# A minibinder against a bacterial nucleotidyltransferase family protein

The starting design was a 64-residue minibinder with three strands and two helices, which laid its sheet and first helix against a bacterial nucleotidyltransferase family protein. Nothing was measured: the structures and all effects on binding were predicted by a model.

Target: MTPEEEALARVVRSLEGLDIVYMVTGSVASSHHGRPRMTHDVDIVIDPSPEGLARLVDELVSSGFYVDAARARDAMWLRRQFNAIDMQTAVKIDLIVRKDRPFSLEELSRRQTADLPGGMRVRLATPEDTILSKLEWARKGGGSEKQLADVAGVVDVHGGALDRAYIDRWARELGVLELWRLVAKPRGLAD

Starting design: GKRITLLVEAHYVGEDRYPVFVFQYDDDGNEELADNPYVELVKADTDEELAEKAREVVEQYLRR

Backbone model:
């Protein structure tokens, strides 16, 4: 089990034990659905109550993570993110408070159970929602080439099995339709 | 030209250990970038060693 897998398993155990709705996303999700690659980024969307967030922070600290409690509390209020740092390995887990918008509610409701390397069962973003979130991150300038390569990997693996109407609808709503077409058109999935 | 601002925080967590965070802010107002800092765990016995290692963390970040 890699340090990233071990850290993820510990965080997921806490989330599930506290009955906090969560979804693994980002590079872990795109590696699962598309072309696997080594990633040090572990991203988890969470939907806790304020009390649940405080308990999560306490459990993560007890489990050997460093968490800045004030930053976690601020992230809850602002619906942003905070980090948990594994103090033995320096692995960073990004805990992303669910944004209060239709797409973010939709992707959480659609999340699926997946078996990840290391014998770990988690709740994971769907292939379509992984594509959409990475396109949005690419539009915001967060490593556009890497994000689009991850999207291409998911498209290459899933092909016609992807729900194109769903992707088209949300790509339009999120303002990423042109980025979607850039990846999908050469692959025969968009006009 | 475009200006970026780096905030470097070293947090003491016992046993001479410091997670060192590099937060980036830019003039574009990209708050999500600042929410996702670069981090390295360092061990330092003195303030001078800590400063040296924190600078190395910043340099690693800038080479990414």
């Amino acid at each position: 089990m890699t340090p990233e897998e071990e850290a993820l398993a510990r965080v997921v155990r806490s989330l599930e034990g506290l009955d906090i709705v969560y979804m693994v996303t980002g590079s872990v999700a795109s590696s699962h659905h598309g072309r696997p690659r080594m990633t040090h980024d572990v991203d988890i969307v969470i939907d806790p109550s304020p009390e649940g967030l405080a308990r999560l922070v306490d459990e993560l600290v007890s489990s050997g993570f460093y968490v800045d409690a004030a930053r976690a509390r601020d992230a809850m209020w602002l619906r942003r993110q905070f980090n948990a740092i594994d103090m033995q390995t320096a692995v960073k887990i990004d805990l992303i408070v669910r944004k209060d918008r239709p797409f973010s509610l939709e992707e959480l409701s659609r999340r699926q159970t997946a078996d990840l390397p290391g014998g770990m069962r988690v709740r994971l973003a769907t292939p379509e929602d992984t594509i959409l979130s990475k396109l949005e991150w690419a539009r915001k300038g967060g490593g556009s080439e890497k994000q689009l390569a991850d999207v291409a990997g998911v498209v290459d693996v899933h092909g016609g099995a992807l729900d194109r109407a769903y992707i088209d609808r949300w790509a339009r709503e999120l303002g990423v339709l042109e980025l979607w077409r850039l990846v999908a058109k050469p692959r025969g999935l968009a006009d | 030209g475009k200006r970026i601002t780096l905030l470097v925080e070293a947090h003491y967590v016992g046993e001479d250990r410091y997670p060192v965070f590099v937060f980036q802010y830019d003039d574009d107002g990209n708050e999500e970038l600042a929410d996702n800092p670069y981090v390295e765990l360092v061990k330092a016995d003195t303030d001078e060693e800590l400063a040296e290692k924190a600078r190395e963390v910043v340099e690693q970040y800038l080479r990414r």

The binder's sheet covered target Y66, I85 and M87, with target R71 at one side. Its first helix presented acidic side chains to target R80, K99 and K140, and the following loop met target N83 and K92. Each trial was compared with the working design, the best one up to that point.

## The loop after the first helix and its neighbors

Trial 1 changed P to Q at position 37, where the proline rested against target N83. The variant was predicted to bind more weakly. It could not be placed on the target with confidence, so the glutamine's contacts were unknown. The loop may have needed the backbone restraint of the proline ring.

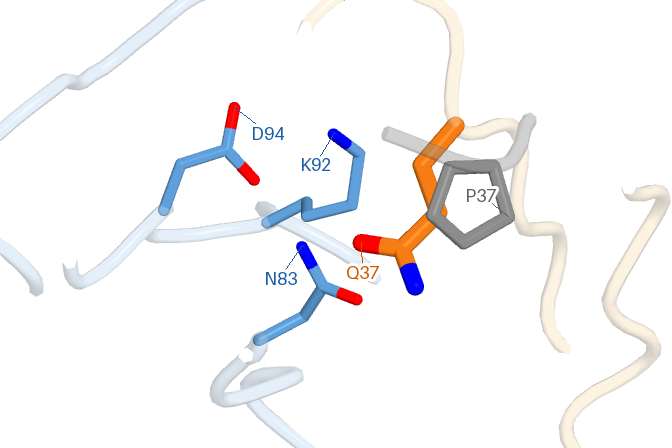
P to Q at position 37, overlaid on the earlier pose near target N83, K92 and D94, with the old side chain gray, the new one orange and target residues blue. Each close-up shows one of several predicted models, with close polar atoms joined by dashes; only those that persist from model to model count as bonds in the text.

Trial 2 combined D to S at position 35 with V to T at position 39. The aspartate had lain against target R80 and Q81, with a salt bridge to the former and a backbone hydrogen bond to the latter; the valine had touched target I85 and K92. The pair was computed to be strongly unfavorable, and no reliable pose emerged. Either the lost charge or a hydroxyl in a hydrophobic contact could have been responsible.

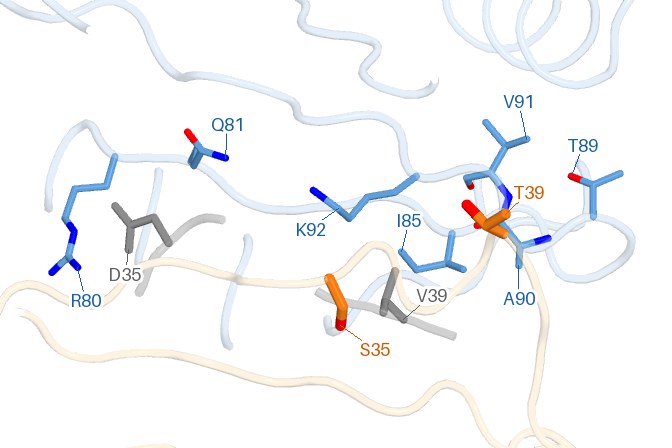
D to S at position 35 and V to T at position 39, overlaid on the earlier pose near target R80, Q81, I85 and K92.

In trial 3, P to L at position 37 replaced the proline beside target N83 with a larger hydrophobic residue. This was predicted to impair binding. The pose was again uncertain, and nonpolar character alone seemed no substitute for the ring.

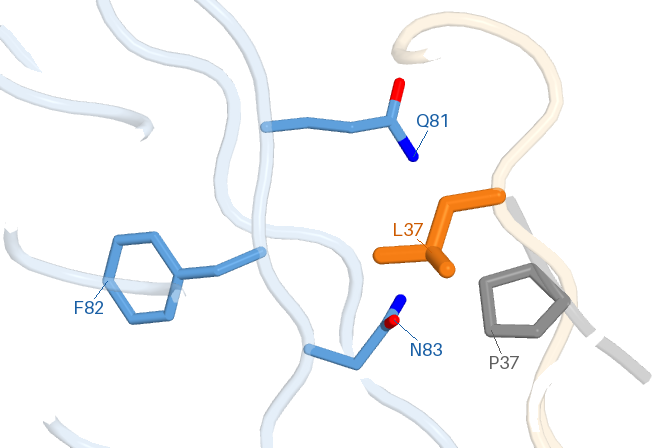
P to L at position 37, with target Q81, F82 and N83.

Trial 4 made L to K at position 41, a third-strand residue in contact with target M87. The variant was inferior by the score and had no dependable pose. A charged amine was probably a poor partner for the methionine.

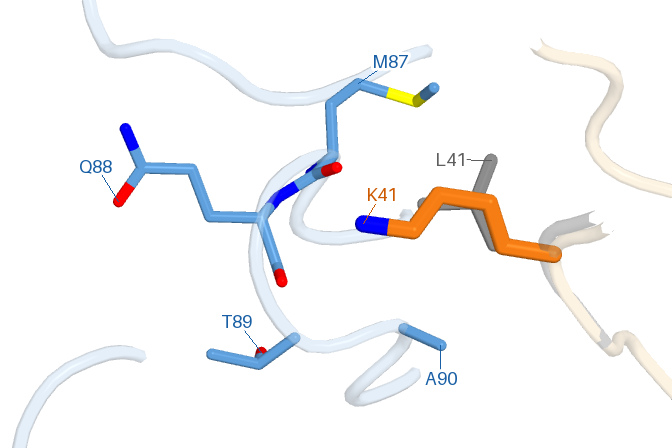
L to K at position 41, overlaid on the earlier pose near target M87, Q88, T89 and A90.

Trial 5, P to G at position 37, removed the side chain that met target N83. The change was predicted to be deleterious, and the binder's placement was unresolved. With polar, hydrophobic and minimal replacements all falling short, proline's particular shape and rigidity seemed the likeliest requirement.

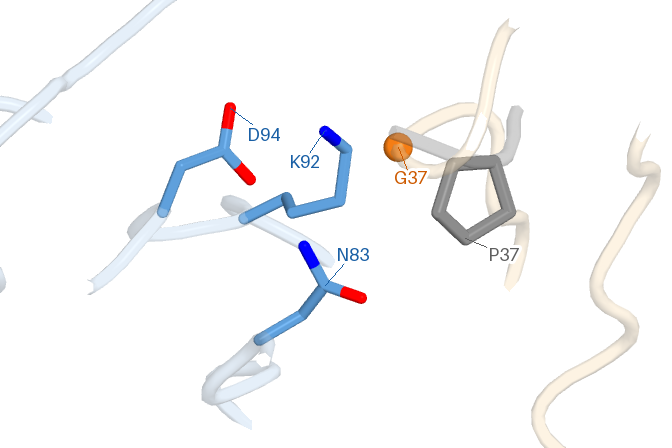
P to G at position 37, overlaid on the earlier pose near target N83, K92 and D94.

## The sheet over target Y66

Trial 6 introduced P to R at position 19 and F to D at position 21. Both original residues had touched target Y66, and the phenylalanine also reached target I85. The pair was predicted to be neutral and was not kept.

The binder shifted. Its R19 lay against target Y66, hydrogen-bonded to it and paired with target D68, but came near the like charge of target R71, with which binder D21 formed a salt bridge. Binder R17 gained target M87 and binder L33 gained target W137, while binder E9 lost target R71 and binder H11 lost target Y66. The gains and losses apparently canceled.

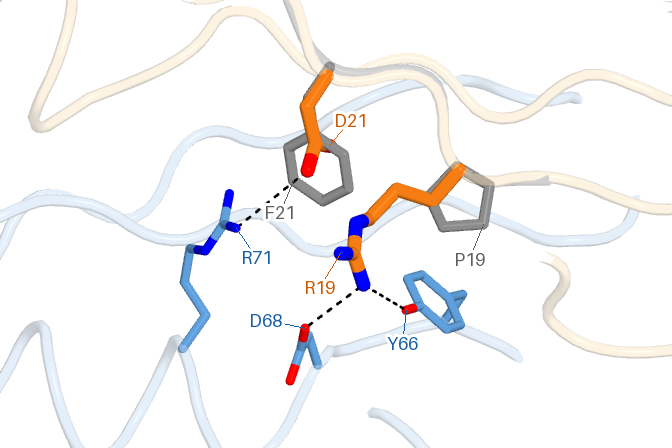
P to R at position 19 and F to D at position 21, with target Y66, D68 and R71 and the old binder overlaid on the new pose.

Trial 7 tested V to W at position 13, where the valine sat on target Y66 and M87. Predicted binding was essentially unchanged, and the valine stayed. The tryptophan kept both partners and extended to target G64 and F65, while binder L41 picked up target A90. There seemed to be room for bulk here, but little reward.

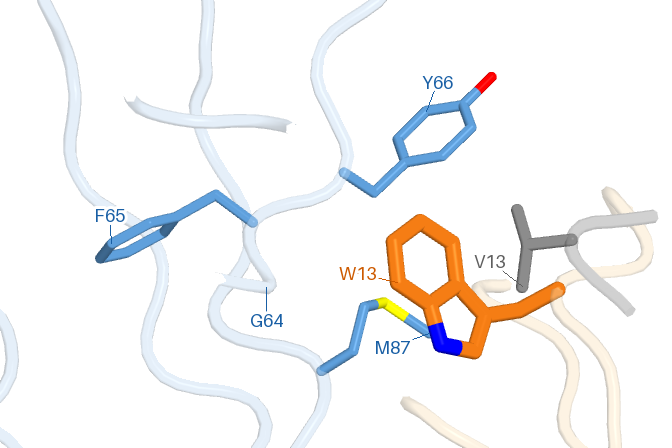
V to W at position 13, with target G64, F65, Y66 and M87.

Trial 8 paired P to L at position 19 with Y to H at position 61. The proline had touched target Y66; the tyrosine, in the second helix, had no persistent target contact. The variant was predicted to bind more tightly and became the working design.

Binder L19 spanned target Y66, I85 and A90, whereas H61 stayed out of the interface. Binder D35 now made its backbone hydrogen bond to target N83. Binder E32 gave up target K99 and replaced E31 in leaning on target R80, and binder V13 left target Y66. Fuller coverage of the hydrophobic patch was a plausible explanation, though neither change was tested alone.

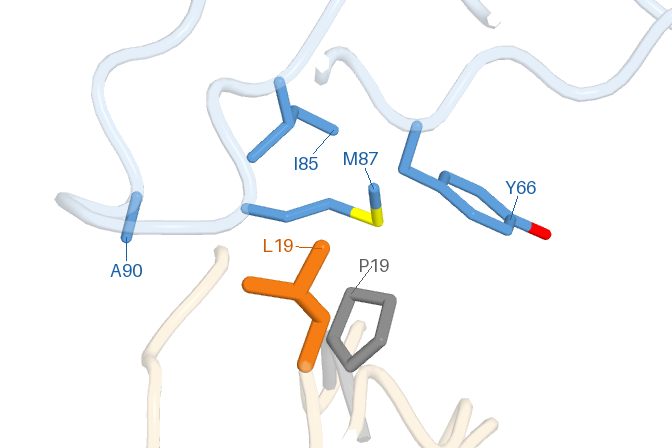
P to L at position 19, with target Y66, I85, M87 and A90.

## The first helix and the start of the second strand

Trial 9 made D to S at position 35 on its own. The aspartate had been salt-bridged to target R80, in contact with target Q81 and backbone-bonded to target N83. The change was predicted to impair binding severely. The serine only grazed target Q81 and N83, probably lacking both the reach and the charge to hold the arginine.

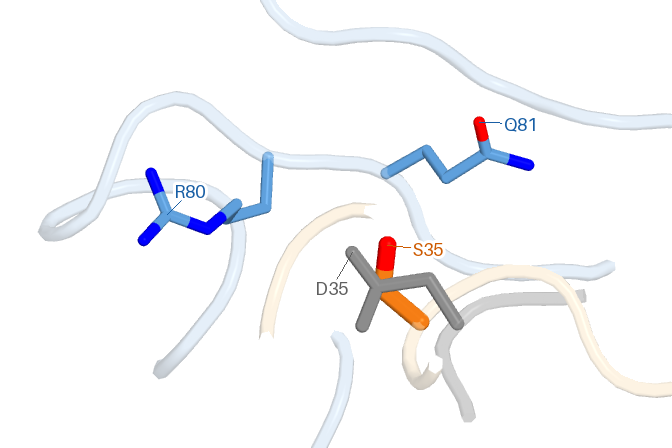
D to S at position 35, with target R80 and Q81.

Trial 10 brought together R to N at position 17 and N to A at position 36. In the working design, the arginine hydrogen-bonded to the backbone of target M87 and the asparagine to target K92. The variant was far inferior by the score, with no trustworthy pose. Both bonds were presumably lost, and their contributions could not be separated.

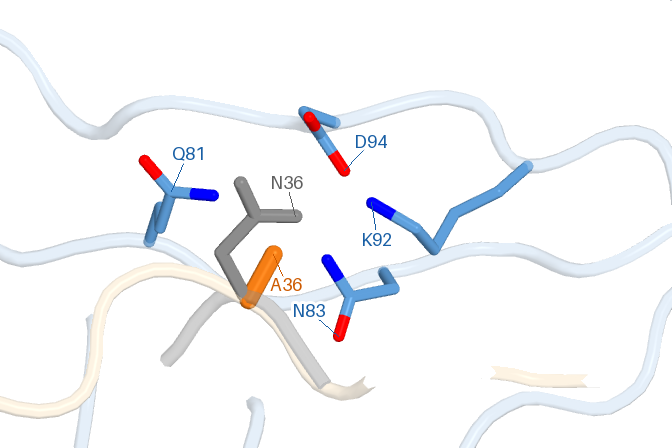
N to A at position 36, overlaid on the earlier pose near target Q81, N83, K92 and D94.

Trial 11 combined E to K at position 32 with D to F at position 35. Both acids had lain against target R80, the aspartate also forming its salt bridge and engaging target Q81 and N83. Together the changes were computed to be unfavorable. Binder K32 moved onto target W137, and F35 nestled against target L78, R80 and Q81. This packing apparently did not repay the loss of negative charge beside a basic surface.

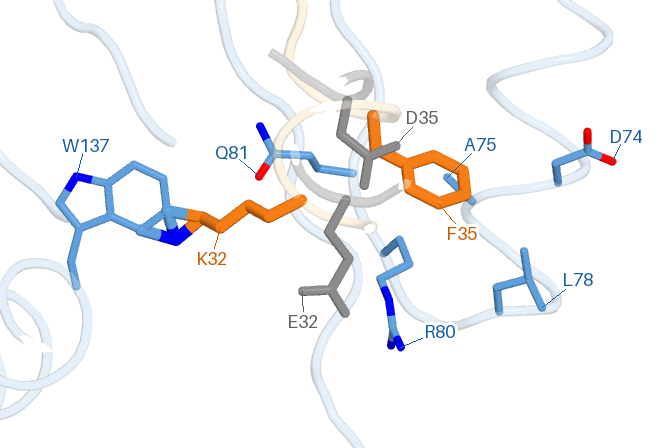
E to K at position 32 and D to F at position 35, with target L78, R80, Q81 and W137.

Trial 12 changed L to K at position 33, a helix residue with no lasting hold on the target. It was predicted to be beneficial and was carried forward. The lysine made no consistent contact either, so the contacts did not explain the gain.

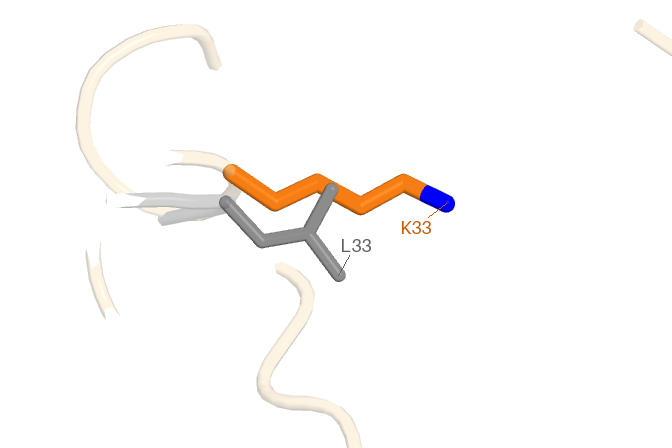
L to K at position 33, with no target residue close enough to be drawn.

In trial 13, R to L at position 17 replaced the hydrogen-bond donor to the backbone of target M87. Weaker binding was predicted. The leucine found no stable partner, and binder D35 lost its backbone bond to target N83. The position probably needed a long polar side chain.

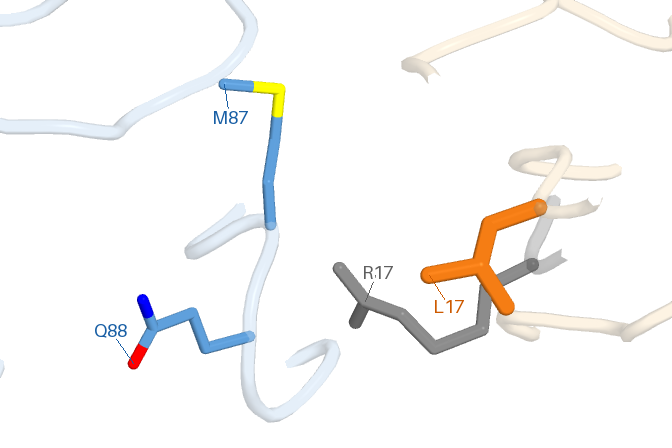
R to L at position 17, with target M87 and Q88.

## The second strand and the approach to target R80

Trial 14 made F to Q at position 23, where the ring lay against target R71. The change was computed to be highly unfavorable and left the pose in doubt. An aromatic face can stack on an arginine and support the binder's own fold, and glutamine likely did neither well.

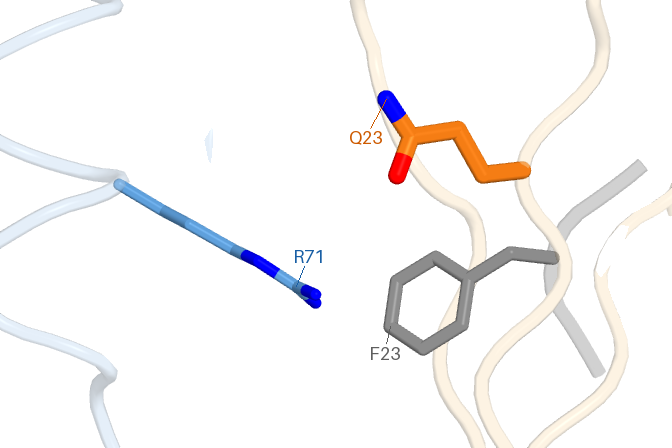
F to Q at position 23, with target R71.

Trial 15 shortened an acid, E to D at position 31. The glutamate had held target R80 through a salt bridge and a backbone hydrogen bond. The variant was predicted to bind more weakly. The aspartate touched the arginine and kept the salt bridge but lost the backbone bond, suggesting that geometry mattered as well as charge.

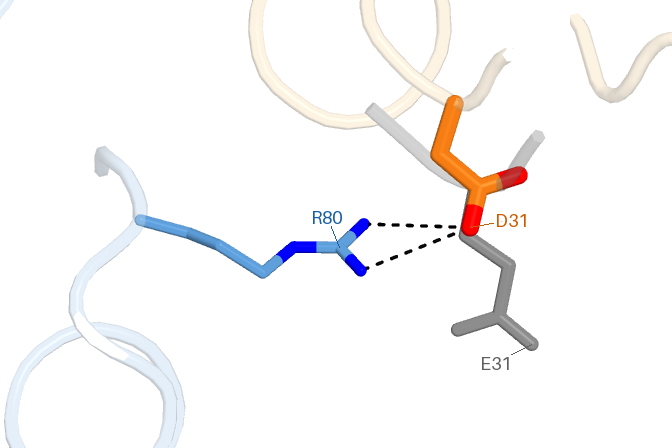
E to D at position 31, with target R80.

Trial 16 changed F to L at position 21, where the ring touched target Y66 and I85. This was predicted to improve binding and entered the working design. The leucine contacted only target I85, and binder E9 came close to the like charge of target D68. The contacts offered no clear reason, though a smaller side chain may have fitted better beside binder L19.

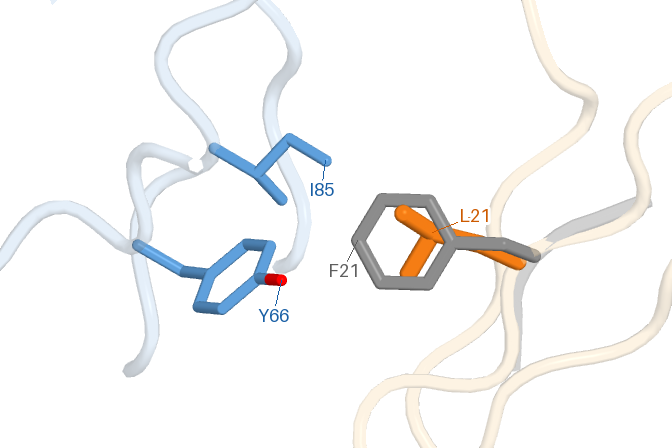
F to L at position 21, with target Y66 and I85.

Trial 17 paired L to I at position 21 with E to D at position 40. The leucine had rested on target I85, and the glutamate had just brushed target A90. The combination was predicted to be strongly deleterious.

Binder I21 reached target Y66 as well as I85, and D40 remained marginal. Binder E9 traded target R71 for a hydrogen bond to target Y66, while binder H11 lost its own bond to that tyrosine and touched target M87. Binder R17 switched from the backbone of target M87 to target Q88. Isoleucine's branching may have unsettled this network, but the aspartate could not be excluded.

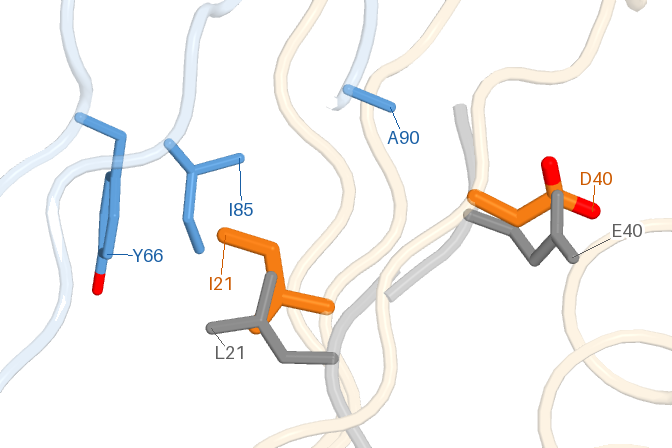
L to I at position 21 and E to D at position 40, with target Y66, I85 and A90.

## What this target wants from a binder

The best design came from trial 16 and carried L19, L21, K33 and H61. It was far superior to the start by the score, and its interface was predicted with confidence.

Final design: GKRITLLVEAHYVGEDRYLVLVFQYDDDGNEEKADNPYVELVKADTDEELAEKAREVVEQHLRR

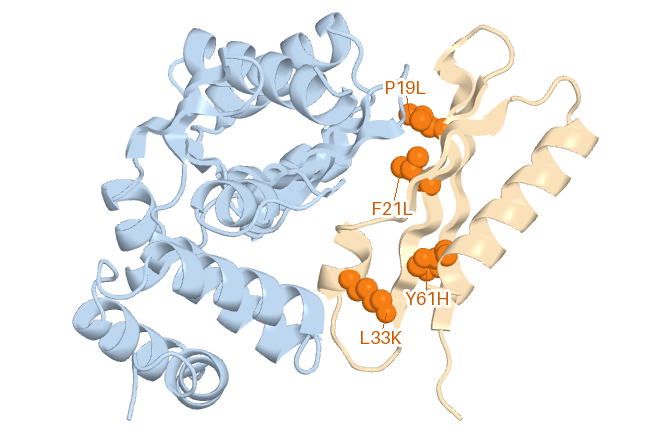
The final complex, with the target pale blue, the binder pale orange and side chains that differ from the start as orange spheres.

The predictions favored leucines at binder positions 19 and 21, over the hydrophobic patch of target Y66, I85, M87 and A90, with V13, V39 and L41 retained around them. Target R71 was best served by an aromatic ring at binder position 23, and target R80 by glutamate at 31 and aspartate at 35. The binder's loop favored proline at 37, and position 17 an arginine reaching the target backbone. Binder E9, H11, E32 and N36 supplied further polar contacts, to target R71, Y66, K140 and K92 respectively, but were never changed alone.

The predictions argued against shortening or removing the acids at target R80, replacing binder R17, F23 or P37, and putting lysine at position 41. Extra contacts were not enough in themselves: tryptophan at position 13 reached farther across the target for no computed gain.